# Fitting a minibinder to nuclear transport factor 2

The binder covered a mixed surface on nuclear transport factor 2 from Coemansia: a helical stretch bearing polar and hydrophobic side chains, aromatic residues on nearby strands, and a charged loop.

Target sequence: MGGVPTEQRISQAISHGEKFVDQYYKSFSKSVGKFYTPESRIIWNGQGFSGEQFTQVLPELQKTLLHFDVTSYDAQPLGPPSNSSLTMINVSGLVKIDRKKQFAQQFVVQKTGNLSYIVSDCFRLV

Starting binder, 63 residues: PSLEEILANDNARDLYLIRLRLLEAVKKEEEKKGGPSRKSRILRSIAAAFRRAAIREVERARQ

A model of the two together, with the target as the first chain:
């Protein structure tokens, strides 16, 4: 495969990242679990979870992390040039617990058709 | 670090709050099931992880 040109790969990753960030945080209080699979690897504040474990705690996190204000994000393509399905996304902003706290989060997402699934999710209160 | 020290550090306090919510969920699950379950063991393990994260925040602030 000659692959997708580098500039086009970058543009596609940026578009994918924009859509994912919008959908993820808008759905956090409700259906955000749809983005996780049993194979997802999650690290929240230095603790690792499988996707299965994370979905069992997600209801409690949804009750605690009340509102996200995304300040900025960046996306870039991952993987070989012959495969453009992986996107790395770095996010920063504020999350309300009892007061607003700074957070940083990094996703690697895989696009399969019109759907995006989290391969890895690294979150930290800063 | 003491509980007082954890509660005095904003980041550690928030992590500890998450732990407390998870332990409440453990209590409810174990009451429902009449004892420990797979779900309650997972929740308890994660609650312990948030306690460790809170301790790390206090230790980081000491430096």
């Amino acid at each position: 495969m000659g692959g997708v040109p580098t500039e086009q790969r970058i543009s596609q990753a940026i578009s994918h990242g924009e859509k994912f960030v919008d959908q993820y945080y808008k759905s956090f209080s409700k259906s955000v679990g749809k983005f996780y699979t049993p194979e997802s690897r999650i690290i929240w504040n230095g603790q690792g979870f499988s996707g299965e474990q994370f979905t069992q705690v997600l209801p409690e996190l949804q009750k605690t992390l009340l509102h996200f204000d995304v300040t900025s994000y960046d996306a870039q393509p991952l993987g070989p040039p012959s495969n453009s399905s992986l996107t790395m996304i770095n996010v920063s902003g504020l999350v309300k617990i009892d007061r607003k706290k700074q957070f940083a989060q990094q996703f690697v997402v895989q696009k399969t058709g019109n759907l995006s699934y989290i391969v890895s999710d690294c979150f930290r209160l800063v | 670090p003491s509980l007082e020290e954890i509660l005095a550090n904003d980041n550690a306090r928030d992590l500890y709050l998450i732990r407390l919510r998870l332990l409440e969920a453990v209590k409810k699950e174990e009451e429902k099931k009449g004892g420990p379950s797979r779900k309650s063991r997972i929740l308890r393990s994660i609650a312990a992880a948030f306690r460790r994260a809170a301790i790390r925040e206090v230790e980081r602030a000491r430096q």

The binder's second helix ran from the target's Asp98, Arg99 and Lys101 toward Thr64 and Glu60, while its third helix lay against the target's Gln47, Phe49 and Val57. All structures here were computed, and every outcome was a prediction from those models rather than a measurement. Each step altered the working design, the best so far, and was compared with it.

## Step 1. Positions 11, 13 and 21

The variant with serine in place of Asn11, tyrosine in place of Arg13 and threonine in place of Arg21 was predicted to bind worse. The original residues had made polar contacts with the target's Lys101, Asp98 and Thr64, respectively. No reliable complex emerged to show which mattered.

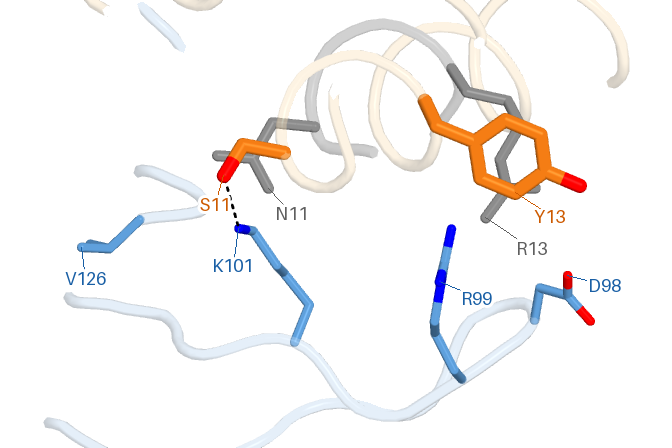
Tyrosine in place of Arg13 and serine in place of Asn11 (old gray, new orange), with target Asp98, Arg99 and Lys101 (blue). Throughout, dashed lines are the polar contacts of just the one model drawn; the text counts only contacts that most of the models share.

## Step 2. Position 48

With arginine in place of Ala48, the binder roughly matched the working design in predicted binding. Neither residue touched the target steadily, which probably explained the tie. Ties, like losses, were not carried forward.

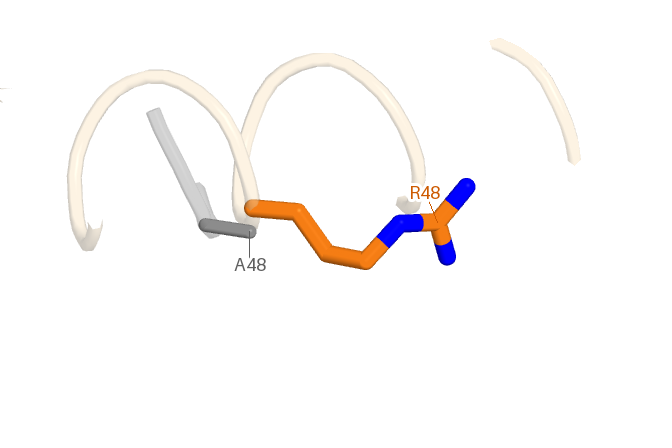
Arginine in place of Ala48, with no target residue close enough to draw.

## Step 3. Position 10

Leucine in place of Asp10 had an unfavorable predicted effect. The aspartate had formed a salt bridge with target Arg99, which uncharged leucine could not do. That was a plausible cause, although the variant's placement was uncertain.

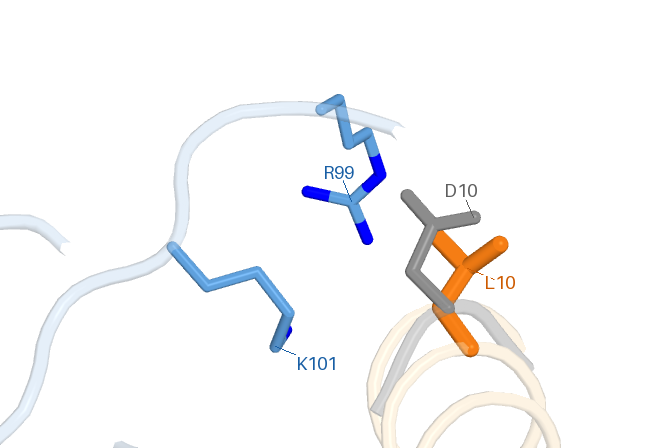
Leucine in place of Asp10, near target Arg99 and Lys101.

## Step 4. Positions 13 and 42

Introducing glutamate in place of Arg13 and glutamine in place of Ile42 left predicted affinity about unchanged. The salt bridge to target Asp98 disappeared, and packing against target Gln53 gave way to glancing contacts with Glu52 and Gln56. New contacts, including binder Asn11 with target Leu125, may have compensated.

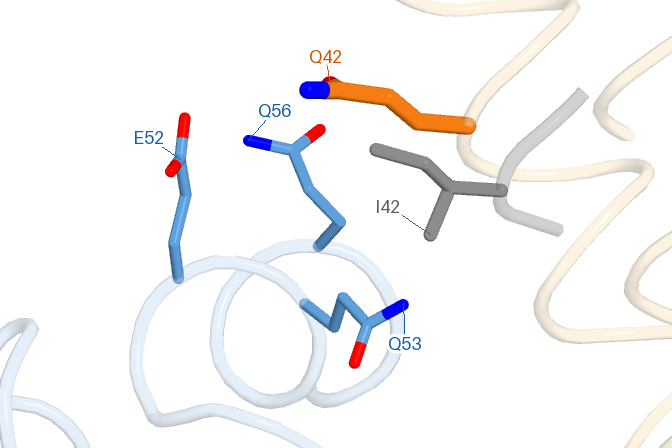
Glutamine in place of Ile42, beside target Glu52, Gln53 and Gln56.

## Step 5. Position 13

The variant with only glutamate in place of Arg13 was expected to bind about equally well. Arginine had paired with target Asp98 while sitting near the like-charged Arg99; glutamate paired with Arg99 instead. This loop apparently offered a partner for either charge.

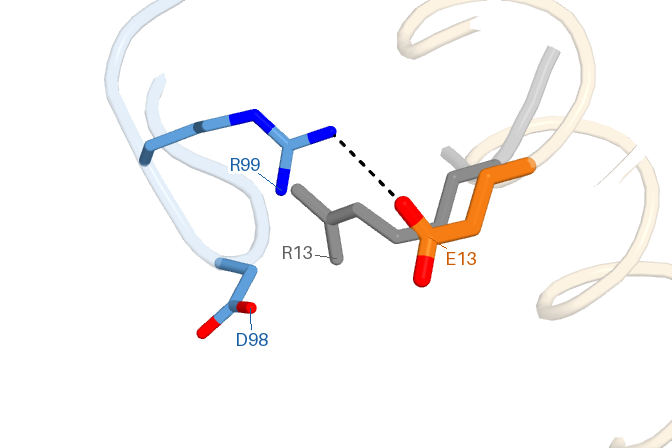
Glutamate in place of Arg13, beside target Asp98 and Arg99.

## Step 6. Positions 46, 49 and 53

With leucine in place of Ile46 and histidines in place of Ala49 and Ala53, the modelled binder underperformed the working design. Ile46 had rested against target Phe49 and Val57, and Ala49 against target Gln47. Crowding was possible, but no dependable structure confirmed it.

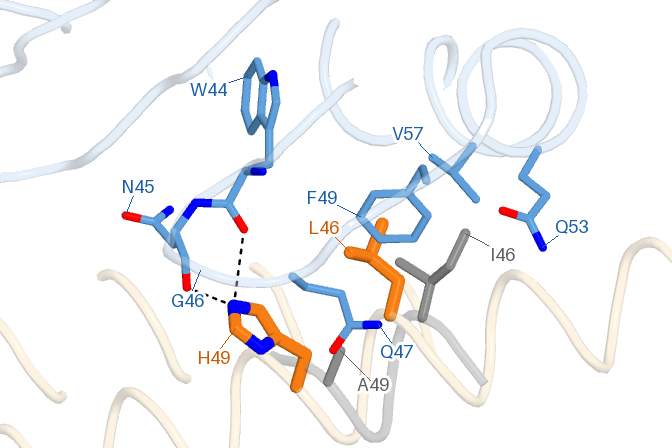
Histidine in place of Ala49 and leucine in place of Ile46, near target Gln47, Phe49 and Val57.

## Step 7. Positions 21 and 25

Asparagine in place of Arg21 and lysine in place of Ala25 had essentially no predicted effect on binding. Position 21 lost its hold on target Thr64, while Lys25 gained a salt bridge to target Glu60 but approached the positive Lys63. The binder shifted, and gains and losses seemed to cancel.

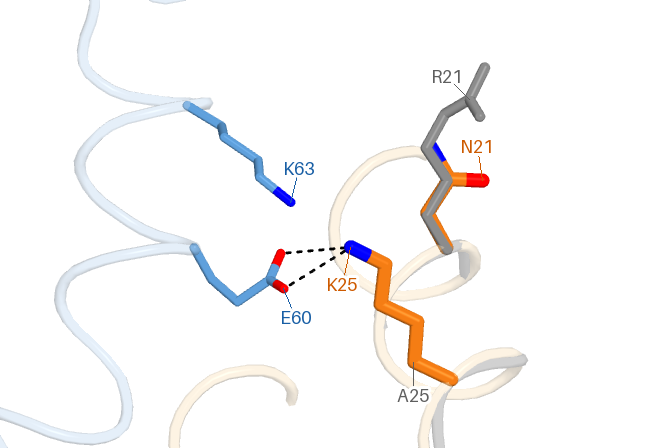
Lysine in place of Ala25 and asparagine in place of Arg21, near target Glu60 and Lys63, with the old binder laid onto the new pose.

## Step 8. Positions 18 and 21

Introducing asparagine in place of Ile18 and lysine in place of Arg21 decreased predicted affinity. Both original residues had leaned on target Thr64. Polar asparagine may have replaced isoleucine's hydrophobic surface poorly, but the variant could not be placed with confidence.

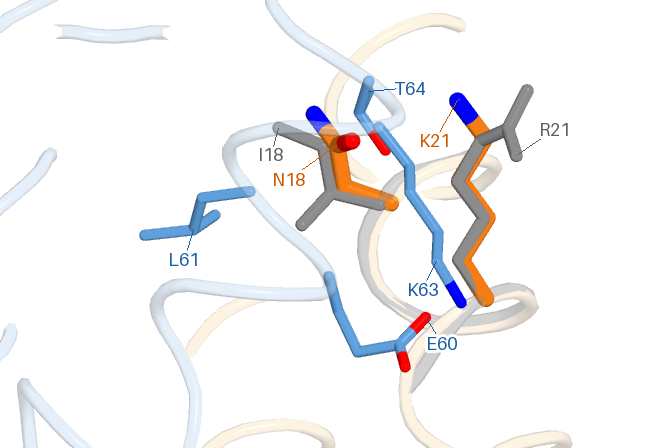
Asparagine in place of Ile18 and lysine in place of Arg21, laid onto the earlier pose near target Glu60 and Thr64.

## Step 9. Positions 13 and 18

The variant with tryptophan in place of Arg13 and tyrosine in place of Ile18 was predicted to bind worse. Large rings replaced the partners of target Asp98 and Thr64. They may have fitted badly, though the new contacts remained unresolved.

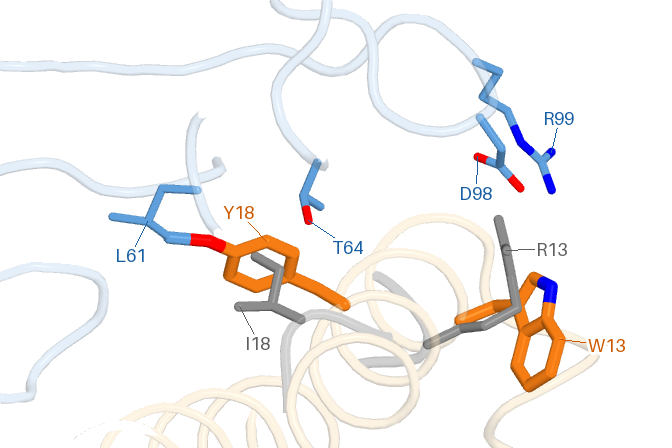
Tyrosine in place of Ile18 and tryptophan in place of Arg13, near target Leu61, Thr64 and Asp98.

## Step 10. Positions 11, 13 and 21

With tyrosine in place of Asn11 and asparagines in place of Arg13 and Arg21, predicted binding fell below the working design's. No trustworthy arrangement replaced the contacts with target Lys101, Asp98 and Thr64. Both arginines had been exchanged in earlier ties, which cast suspicion on position 11 without isolating it.

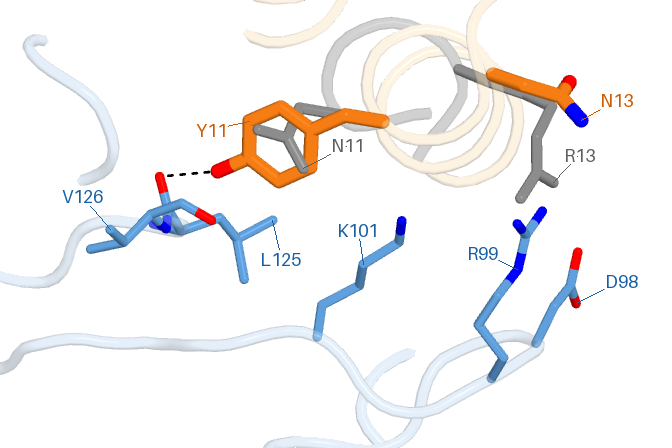
Tyrosine in place of Asn11 and asparagine in place of Arg13, near target Asp98, Lys101 and Leu125.

## Step 11. Positions 39, 53 and 56

Asparagine in place of Lys39, histidine in place of Ala53 and leucine in place of Arg56 had an unfavorable computed effect. Arg56 had hydrogen-bonded to the backbone of target Asn45, while the other two only grazed the target. Without a credible complex, the cause stayed open.

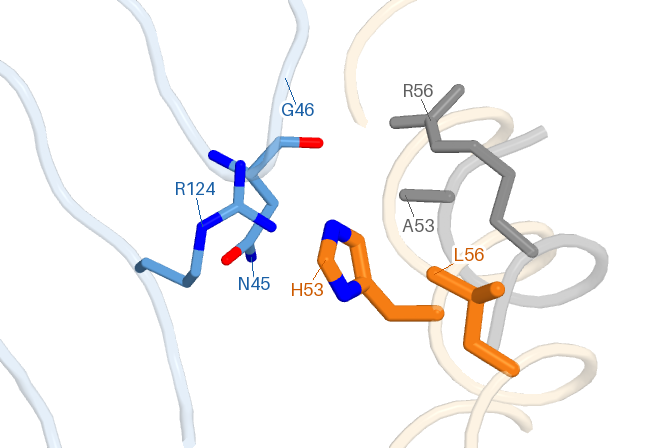
Histidine in place of Ala53 and leucine in place of Arg56, near target Asn45, Gly46 and Arg124.

## Step 12. Positions 14 and 49

Introducing histidines in place of Asp14 and Ala49 lowered predicted affinity. Asp14 had touched target Ile97 and paired with Lys101, and Ala49 had met target Gln47. Either ring may have been too bulky, but the binding geometry was uncertain.

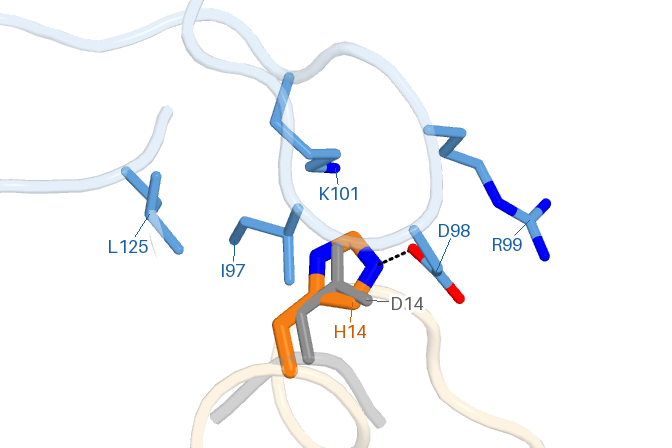
Histidine in place of Asp14, near target Ile97, Asp98 and Lys101.

## Step 13. Positions 22 and 42

The variant with isoleucine in place of Leu22 and threonine in place of Ile42 was predicted to bind far better, and became the working design. Position 22 kept its target partners, Val57 and Glu60, while position 42 moved from target Gln53 to Gln56.

Elsewhere, binder Asp10, Asn11 and Glu57 gained contacts with target Lys101, Leu125 and Asn45, respectively, although binder Arg38 lost its salt bridge to target Glu52. The interface may have settled more favorably as a whole, and neither substitution could take sole credit.

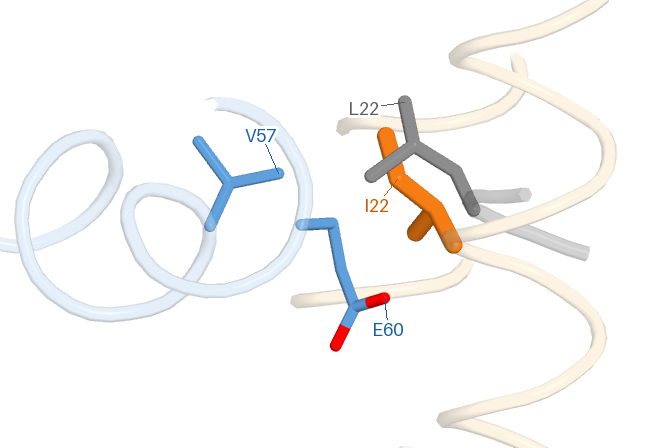
Isoleucine in place of Leu22, beside target Val57 and Glu60.

## Step 14. Position 46

With tyrosine in place of Ile46, the binder fell far short of the new working design in predicted binding. Isoleucine had nestled among target Phe49, Gln53 and Val57. The variant found no convincing fit, suggesting too little room for an aromatic ring.

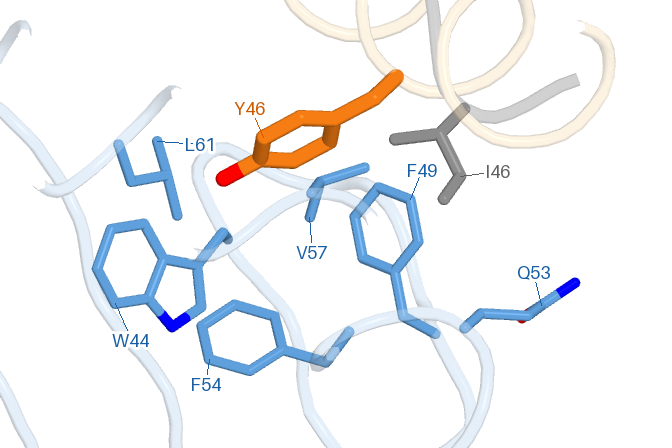
Tyrosine in place of Ile46, among target Trp44, Phe49, Gln53 and Val57.

## Step 15. Positions 49, 51 and 53

Arginine in place of Ala49, phenylalanine in place of Arg51 and serine in place of Ala53 had a strongly unfavorable predicted effect. Arg49 added hydrogen bonds to target Gly48 and Gln53, and Ser53 one to target Asn45, while position 51 stayed out of steady contact. Binder Arg52 lost its bond to target Gln47, but the contacts did not explain so large a drop.

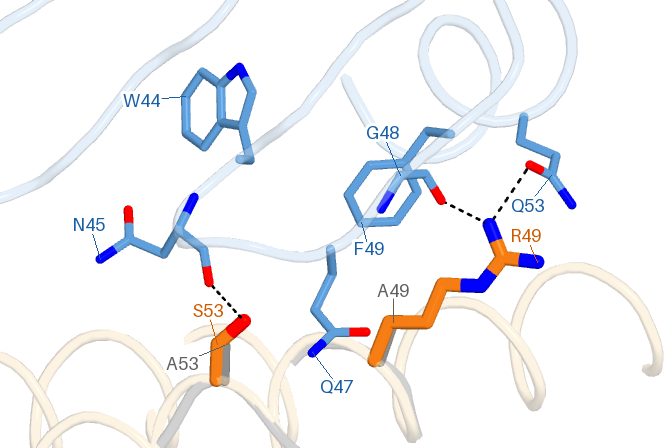
Arginine in place of Ala49 and serine in place of Ala53, near target Asn45, Gln47, Gly48 and Gln53.

## Step 16. Position 14

Introducing alanine in place of Asp14 greatly increased predicted affinity, and the substitution was kept. Alanine gave up the salt bridge to target Lys101 but still touched Ile97, and binder Ile18 gained contact with target Leu65.

The aspartate had held a negative charge close to target Asp98 and against hydrophobic Ile97. Repulsion and the cost of shedding water probably outweighed its salt bridge. Alanine removed that charge without the bulk of the histidine in step 12.

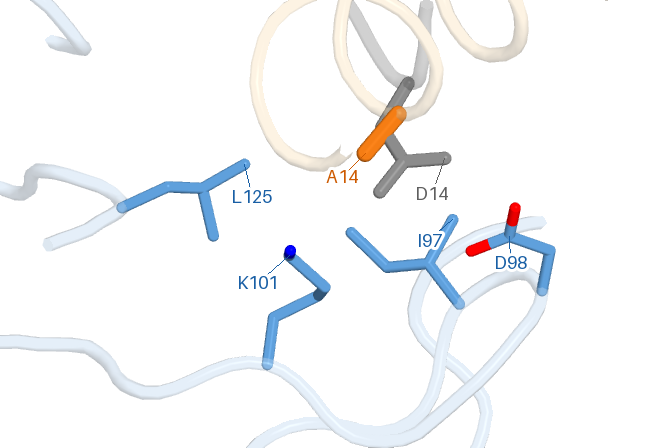
Alanine in place of Asp14, near target Ile97, Asp98 and Lys101.

## Step 17. Positions 42, 46 and 56

The variant with isoleucine in place of Thr42, alanine in place of Ile46 and aspartate in place of Arg56 was predicted to bind better, and was kept. The restored Ile42 touched target Gln53 and Gln56, Ala46 retained only target Val57, and Asp56 merely brushed target Gln47. Binder Phe50 now reached target Trp44, perhaps because alanine allowed a closer approach, though no substitution was isolated.

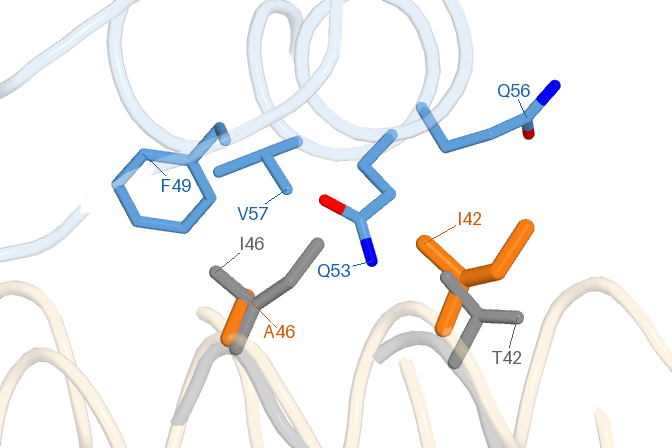
Alanine in place of Ile46 and isoleucine in place of Thr42, near target Phe49, Gln53, Gln56 and Val57.

## What this target wants from a binder

Step 17 gave the best design, predicted to bind far better than the start in a confidently modelled complex. Its net changes were Ala14, Ile22, Ala46 and Asp56.

Final binder: PSLEEILANDNARALYLIRLRILEAVKKEEEKKGGPSRKSRILRSAAAAFRRAAIDEVERARQ

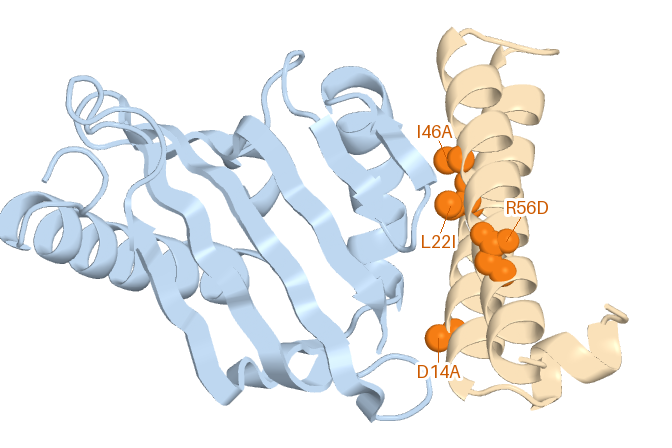
The final complex, target pale blue and binder pale orange, with side chains that differ from the start as orange spheres.

The predictions favored a hydrophobic center, with binder Ile18 against target Leu61, Thr64 and Leu65, binder Leu43 and Ala46 against target Val57, and binder Phe50 against target Trp44 and Phe49. Binder Ile22, which arrived in a paired substitution, lay against target Glu60. The clearest single preference was for a small, uncharged residue at position 14.

Around this center, the favored design kept polar partners: binder Asp10 for target Arg99 and Lys101, Asn11 for the backbone of target Val126, Arg38 for target Glu52, Arg52 for target Gln47, and Glu57 for target Arg124. Position 13 tolerated either charge.

The predictions disfavored leucine at position 10 and tyrosine at 46. Larger residues at 49 and 53, and replacements of Asn11 or Ile18, also fared poorly, though only tested in combinations. Added hydrogen bonds or salt bridges did not by themselves ensure better predicted binding.